# Shaping a minibinder against a Solanum B3 domain protein

Our target is a TF-B3 domain-containing protein from Solanum, possibly just one domain of it. B3 domains are best known as DNA-binding modules of plant transcription factors.

Here is the target: MTTHSAHVQGHQMIKKTVTQFERSTKLLVLPFAIALEYVFRHLMKEMVQLVEKGNILCVQLWDVTDDNNHKNYENTYVVKMEPCEDYAIYCDDLFENCELSYGDEIEIYWDSNTNNFKFKLIN

And here is our starting design, a helical minibinder of 85 residues: MGISKEELLKIMDYTIKAAEKEGKGTFLLLAMHLKKLKKKGVEKAFEEANELLKFMLPYLEAYYEKKGNKEMVEKMKEFQKKVNQ

The two are predicted to dock like this:
């Protein structure tokens, strides 16, 4: 599995290919360094501390793949992947509504202006 | 030979209770997901529940190994054999 990042106009983009583990568990795994640099540095310290201690952080995710038809998923969660130091975004609705499968290429970023994730299926 | 629906439900029930006991976010989320699948009914959710456990049971095994809980490690290994048969 490869996860890499690019910087786009004030947003740090996480680029990754969906794995079978991710498809089956509805988790999008964020390696520790990626989670730290691309998500946590933009969150309130209290929110980061909650997730680091093993609590679930409820957030919103917007699918902006289609510029003319954005879809909001309110039941999105950030969790720590115990026992390792990696993290993940859980979003069952995203996987089902986008028919997201392993091998799909995606982009994710945290939008500090709206305080939510943005998601784009690239294929 | 595949796992029976009755045996899958027993593994799901055990895993839900174990995960709730740990109280960690990832485990609470796993328990929540497994409960949703149970409510859908085994007939509708069998394949999805089996897939979820195939990927989560090794994860749970590693967690319990790090904690030194040998009983749970062996239980997770037992469950893995059953869901992968």
């Amino acid at each position: 599995m490869t996860t890499h990042s690019a910087h786009v106009q004030g947003h740090q983009m996480i680029k990754k290919t969906v794995t079978q583990f991710e498809r089956s568990t509805k988790l999008l795994v964020l390696p520790f360094a990626i989670a730290l640099e691309y998500v946590f540095r933009h969150l309130m310290k209290e929110m980061v501390q909650l997730v680091e201690k093993g609590n679930i952080l409820c957030v919103q995710l917007w699918d902006v793949t289609d510029d003319n038809n954005h879809k909001n998923y309110e039941n999105t969660y950030v969790v720590k992947m115990e026992p390792c130091e990696d993290y993940a975004i859980y979003c069952d609705d995203l996987f089902e509504n986008c028919e997201l499968s392993y091998g799909d290429e995606i982009e994710i970023y945290w939008d500090s202006n709206t305080n939510n994730f943005k998601f784009k299926l690239i294929n | 030979m595949g796992i029976s629906k009755e045996e899958l439900l027993k593994i799901m029930d055990y895993t839900i209770k174990a995960a709730e006991k740990e109280g960690k976010g990832t485990f609470l989320l796993l328990a929540m997901h497994l409960k949703k699948l149970k409510k859908k009914g085994v007939e509708k959710a069998f394949e999805e529940a089996n897939e979820l456990l195939k990927f989560m049971l090794p994860y749970l095994e590693a967690y319990y190994e790090k904690k030194g809980n040998k009983e749970m490690v062996e239980k997770m290994k037992e469950f893995q054999k059953k869901v992968n048969q």

The site has a hydrophobic patch formed by target I56, Y77, V79 and Y90, a helical stretch around F21 and S24, and a loop running from M81 to C84. The binder meets it mainly with its second and third helices.

Every structure here is computed, and every verdict on binding is a prediction drawn from a modeled interface, never a measurement. We build each mutant on the best design so far, the incumbent, and compare the two. Mutations always refer to the binder.

## K24R/L29F/E51K

We begin with loop residue K24, which rests on target E82. L29, in helix 2, sits in the hydrophobic patch, and E51, in helix 3, grazes target S24.

This mutant is predicted to bind much more weakly, so we keep the starting design. R24 gains a salt bridge to target E82 and a hydrogen bond to the K53 backbone, and F29 keeps leucine's partners, but binder Y63 and K66 stop packing on target P83. Perhaps the larger ring shifts the binder.

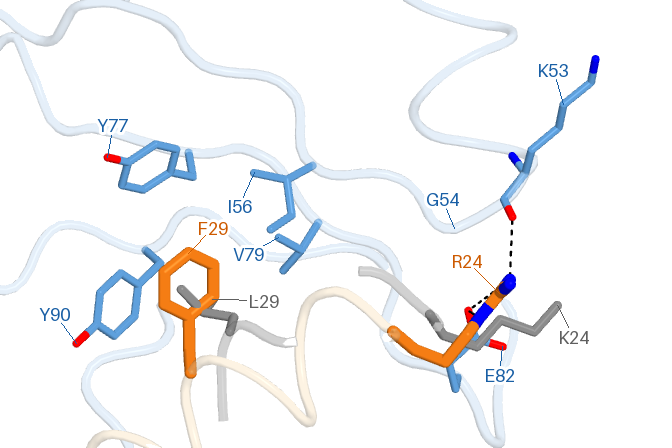
L29F and K24R near target K53, I56, Y77, V79, E82 and Y90, with old side chains gray, new ones orange and target residues blue. These views use one predicted model apiece and draw its polar contacts as dashes; the text counts only contacts that most of the models share.

## K36Y/Y59I/Y63F

In helix 3, Y59 lies against target M81 and E82 and hydrogen-bonds to the E82 backbone, while Y63 covers E82 and P83. K36, in helix 2, has no stable partner.

The changes are predicted to weaken binding greatly, and we discard them. No reliable pose emerges. Isoleucine lacks tyrosine's reach and hydroxyl, which makes position 59 a reasonable suspect.

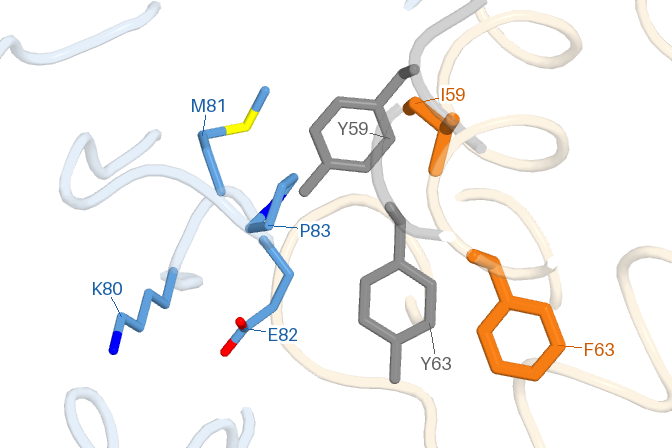
Y59I and Y63F, laid onto the earlier design's pose, beside target K80, M81, E82 and P83.

## M32F/M56F

Next come two methionines, one in each contacting helix, neither with a lasting hold on the target.

Predicted binding is about the same, and the incumbent stays. Neither ring finds a steady partner, while small gains and losses elsewhere may cancel. Hydrophobic bulk probably needs a surface to cover before it helps.

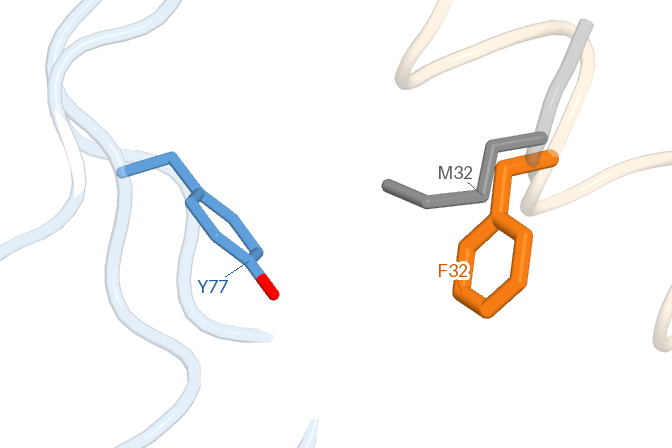
M32F with target Y77.

## E47K/F55H

Both positions are in helix 3. E47 makes no steady contact, and F55 leans on target Q20, F21 and S24.

The mutant is predicted to bind better and becomes the incumbent. H55 preserves the packing and adds a hydrogen bond to target S24, while K47 stays out of contact. A ring with polar atoms plausibly suits this partly polar surface, though the charge reversal could also contribute.

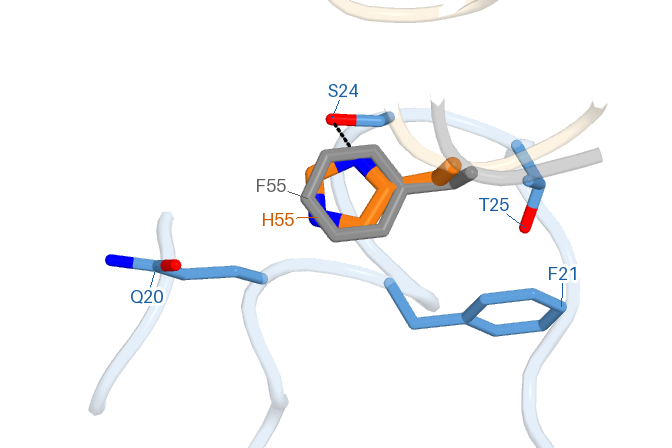
F55H among target Q20, F21, S24 and T25.

## L29F/Y59D

We return to L29 in the hydrophobic patch and to Y59, which now touches target F21 as well as M81 and E82.

The prediction is far weaker binding, so we move on without them. The model cannot place the binder with confidence. Aspartate would remove an aromatic surface and put negative charge near target E82, and F29 may crowd its patch.

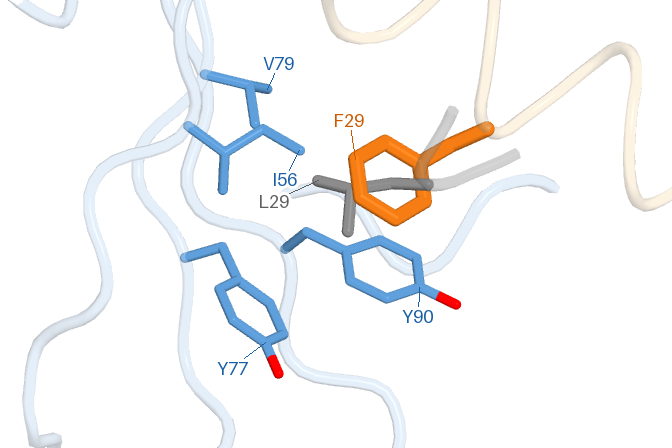
L29F against target I56, Y77, V79 and Y90.

## K24Q/L30D

K24 lies along the acidic target E82, and L30, in helix 2, contacts target T25.

This pair is predicted to bind much worse and is dropped. There is no dependable pose to inspect. We lose a positive charge beside an acid and put a carboxylate where leucine packed, and either might be costly.

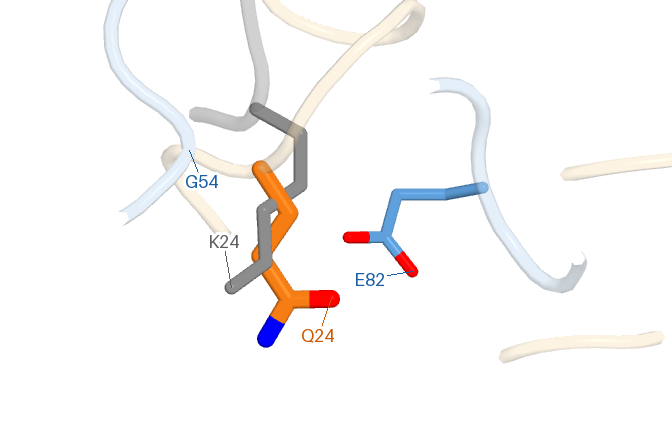
K24Q near target G54 and E82.

## K24S/G25L/T26Y

Now we change the entrance to helix 2. K24 contacts target E82, G25 makes a backbone-to-backbone hydrogen bond with target G54, and T26 touches target V79 and bonds to the K80 backbone.

Here the mutant is predicted to bind far more weakly, leaving the incumbent in place. Its position on the target is uncertain. Where backbones approach this closely, there is probably little room for leucine or tyrosine.

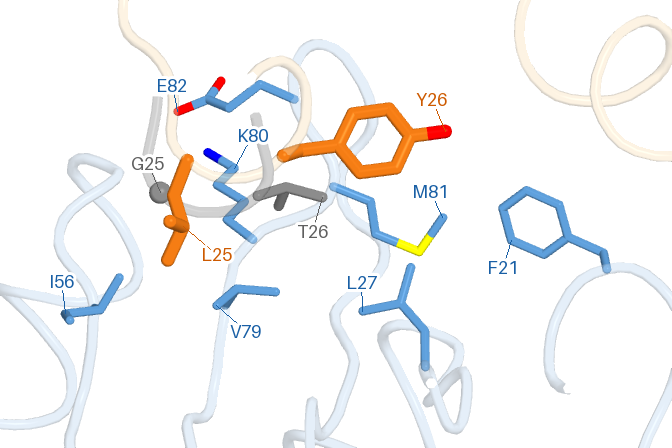
T26Y and G25L near target I56, V79, K80, M81 and E82.

## H55F/Y63I

H55 packs on the target's helical stretch and bonds to S24. Y63 lies over target E82 and P83.

These mutations are predicted to weaken binding, and neither is kept. Both new side chains retain the packing partners, but the S24 hydrogen bond disappears, and binder T26 leaves target V79. That fits a preference for histidine at 55, although Y63I clouds the comparison.

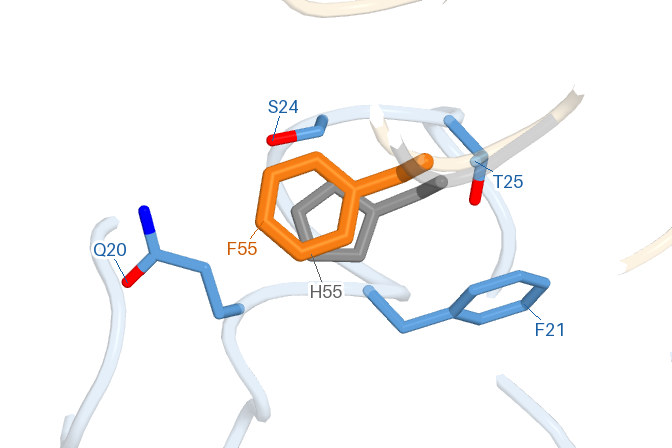
H55F beside target Q20, F21, S24 and T25.

## T26Y/K44E/H55F

T26 sits at target V79 and K80, H55 sits at Q20, F21 and S24, and K44, in helix 3, has no regular contact.

The result is predicted to bind much worse than the incumbent, which stands. Y26 reaches target L27 and Y90 and bonds to the T25 and K80 backbones. Yet F55 holds only F21, and binder E48, L52 and Y59 lose target K26, T25 and M81, respectively. The tyrosine may win its contacts by displacing helix 3.

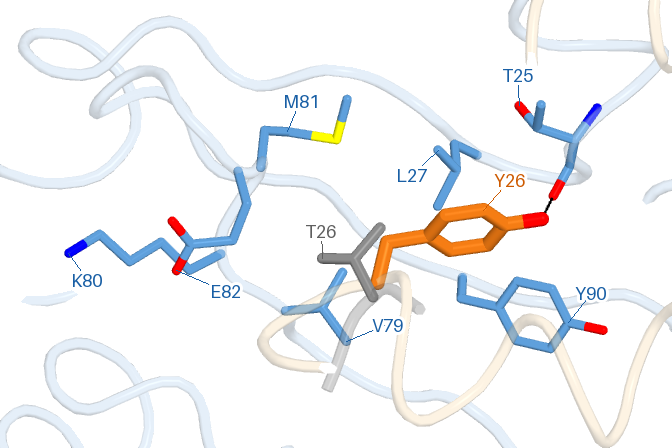
T26Y among target T25, L27, V79, K80 and Y90.

## G23Y/Y63M

G23, in the loop, only brushes target G54, while Y63 packs against target E82 and P83.

Binding is predicted to be weaker, so we set this mutant aside. Y23 finds no steady partner, and M63 scarcely reaches P83. A flat ring may cover proline better than a flexible chain does, and the loop may also miss glycine's freedom.

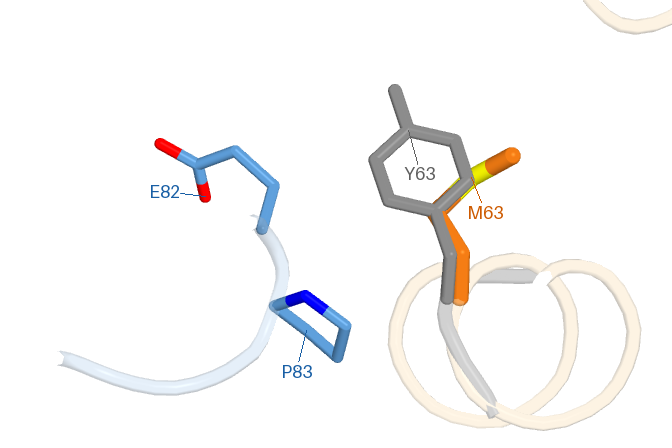
Y63M beside target E82 and P83.

## G25Q/L30G/E51K

G25 supplies the backbone bond to target G54, L30 rests on target T25, and E51 lightly touches target S24.

We get a mutant predicted to bind far worse, and it goes no further. No convincing pose is found. Glutamine could obstruct the close backbone approach, while glycine at 30 removes packing and may destabilize the helix.

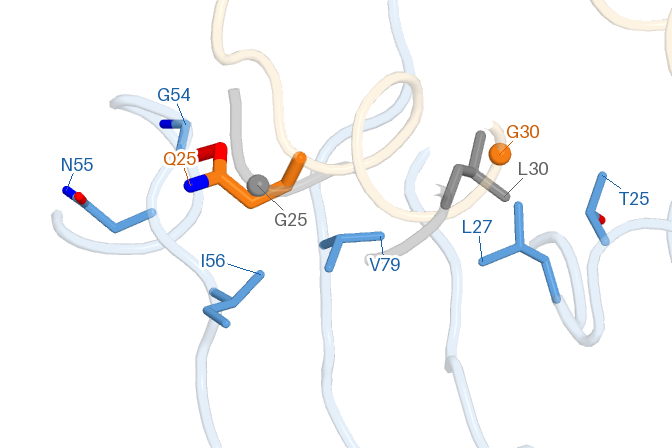
G25Q and L30G near target T25, L27, G54 and I56.

## E51R/K66M

Along helix 3, E51 just reaches target S24, and K66 packs against target P83.

The pair is predicted to bind more weakly and is not adopted. Both replacements keep the same partners, though binder T26 loses target V79. The contacts offer no clear explanation.

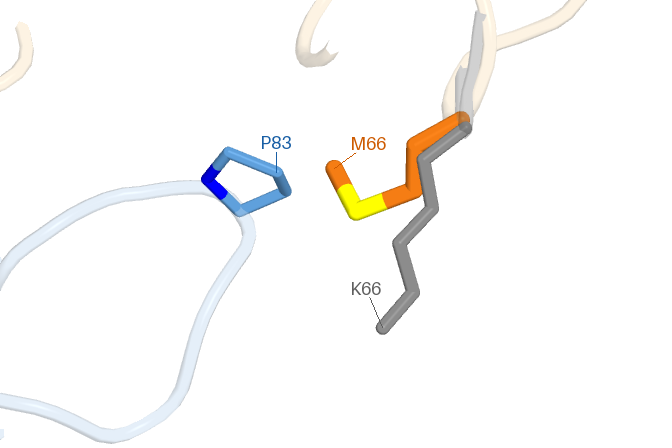
K66M next to target P83.

## L37Y/V42I/E43D

L37 belongs to helix 2, and V42 and E43 to helix 3. None touches the target consistently.

Together the mutations are predicted to strengthen binding, giving us a new incumbent. Y37 grazes target K26 and binder H33 gains packing on target Y90, while binder E48 loses its salt bridge to K26 and Y63 leaves target E82. The helices may settle differently, but the contacts do not clearly account for the gain.

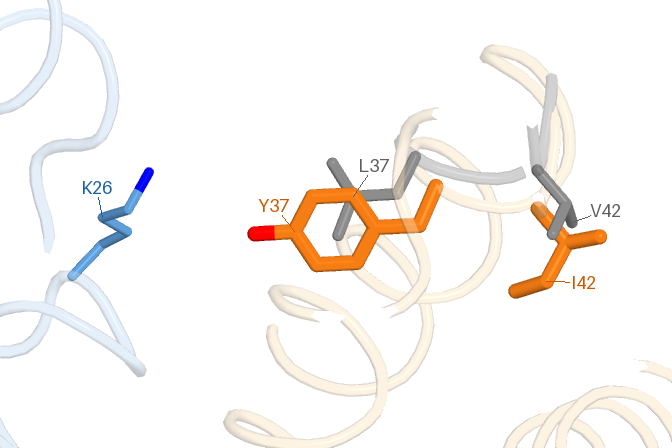
L37Y and V42I, with target K26.

## Y59N/A62L

In this incumbent, Y59 packs on target F21, M81 and C84, and nearby A62 meets target P83.

The mutant is predicted to bind much more weakly, so both original residues stay. We have no trustworthy pose. Like isoleucine and aspartate, asparagine probably cannot fill tyrosine's space, and leucine may be too large against the proline.

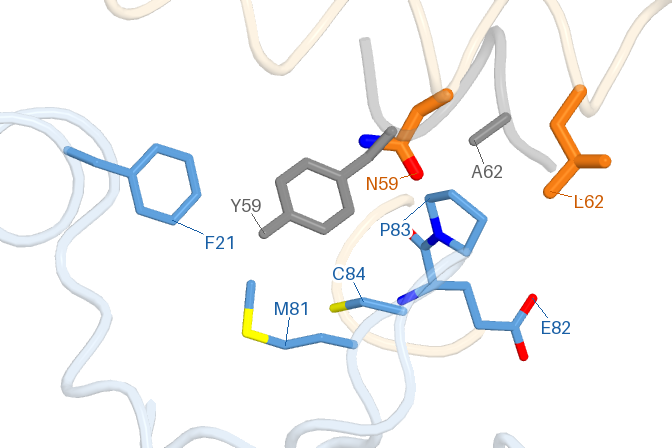
Y59N and A62L near target F21, M81, E82, P83 and C84.

## E51S/M56F

E51 skims target Q20 and S24, and M56 now packs against target F21 and T25.

This combination is predicted to bind worse, and the incumbent holds. S51 hydrogen-bonds to target S24, but F56 has no stable contact, and binder K24, T26 and H33 each lose interactions. M56F appeared in a neutral mutant earlier, so it may cost more now that methionine has packing to lose.

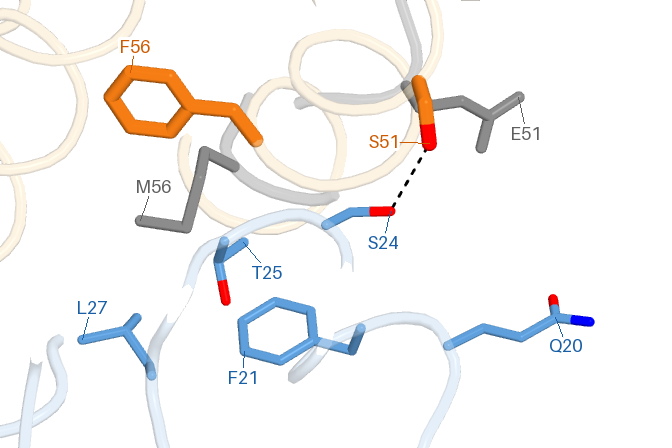
M56F and E51S near target Q20, F21, S24 and T25.

## T26N/E51Q

T26 touches target V79 and M81 and bonds to the K80 backbone. E51 remains at the fringe, by target Q20 and S24.

This mutant is predicted to bind more tightly and takes over as incumbent. N26 packs on target M81 and E82 and bonds to the E82 backbone, Q51 hardly touches S24, and binder H33 loses packing on Y90. A compact amide plausibly suits the exposed backbone here, but neutralizing E51 may help too.

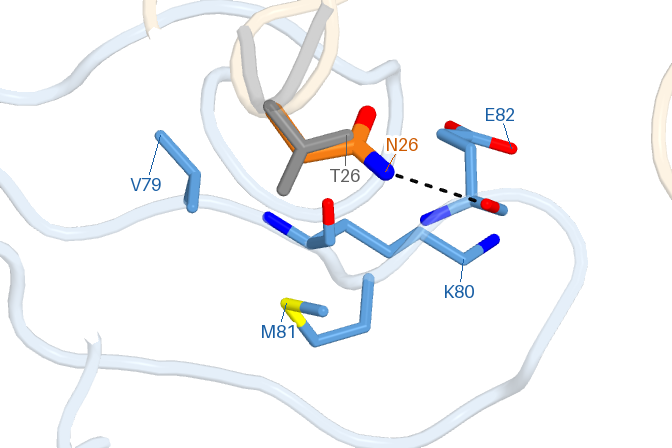
T26N beside target V79, K80, M81 and E82.

## What this target wants

Our best design carries T26N/L37Y/V42I/E43D/E47K/E51Q/F55H. It is predicted to bind much better than the start, with a confidently modeled interface.

Its sequence is: MGISKEELLKIMDYTIKAAEKEGKGNFLLLAMHLKKYKKKGIDKAFKEANQLLKHMLPYLEAYYEKKGNKEMVEKMKEFQKKVNQ

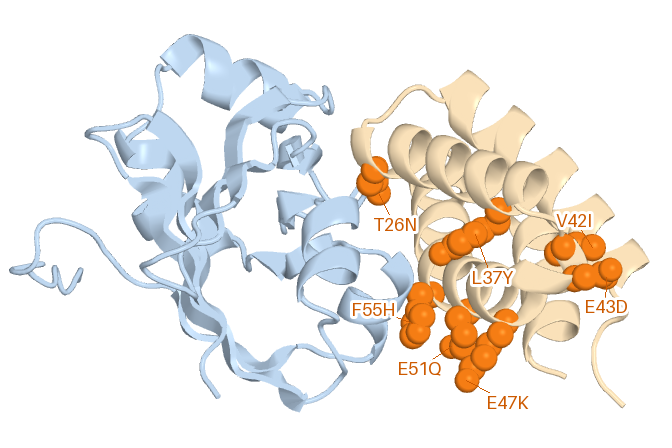
The final complex, with the target pale blue, the binder pale orange and side chains that differ from the start as orange spheres.

Since mutations always came in groups, our lessons about single positions are inferences. Around binder helix 2, the predictions favor lysine at 24 beside target E82, glycine at 25 against target G54, and a small polar residue at 26, such as asparagine, that can bond to the target backbone. They favor leucine at 29 in the hydrophobic patch. In the final model, binder L28 and M32 extend that packing, H33 hydrogen-bonds to target Y90, and K36 forms a salt bridge with target D92.

On helix 3, they favor histidine at 55 and methionine at 56 against the target's helical stretch, although the final H55 packs without its earlier hydrogen bond. They favor tyrosine at 59 over target F21, M81 and C84, with a small residue at 62 and tyrosine at 63 against P83.

The predictions argue against bulk at binder positions 25, 26 and 29, against shrinking Y59, and against replacing L30 with aspartate or glycine. They also warn us that a new hydrogen bond or salt bridge can come with lost contacts elsewhere, so they favor designs that keep both helices seated together.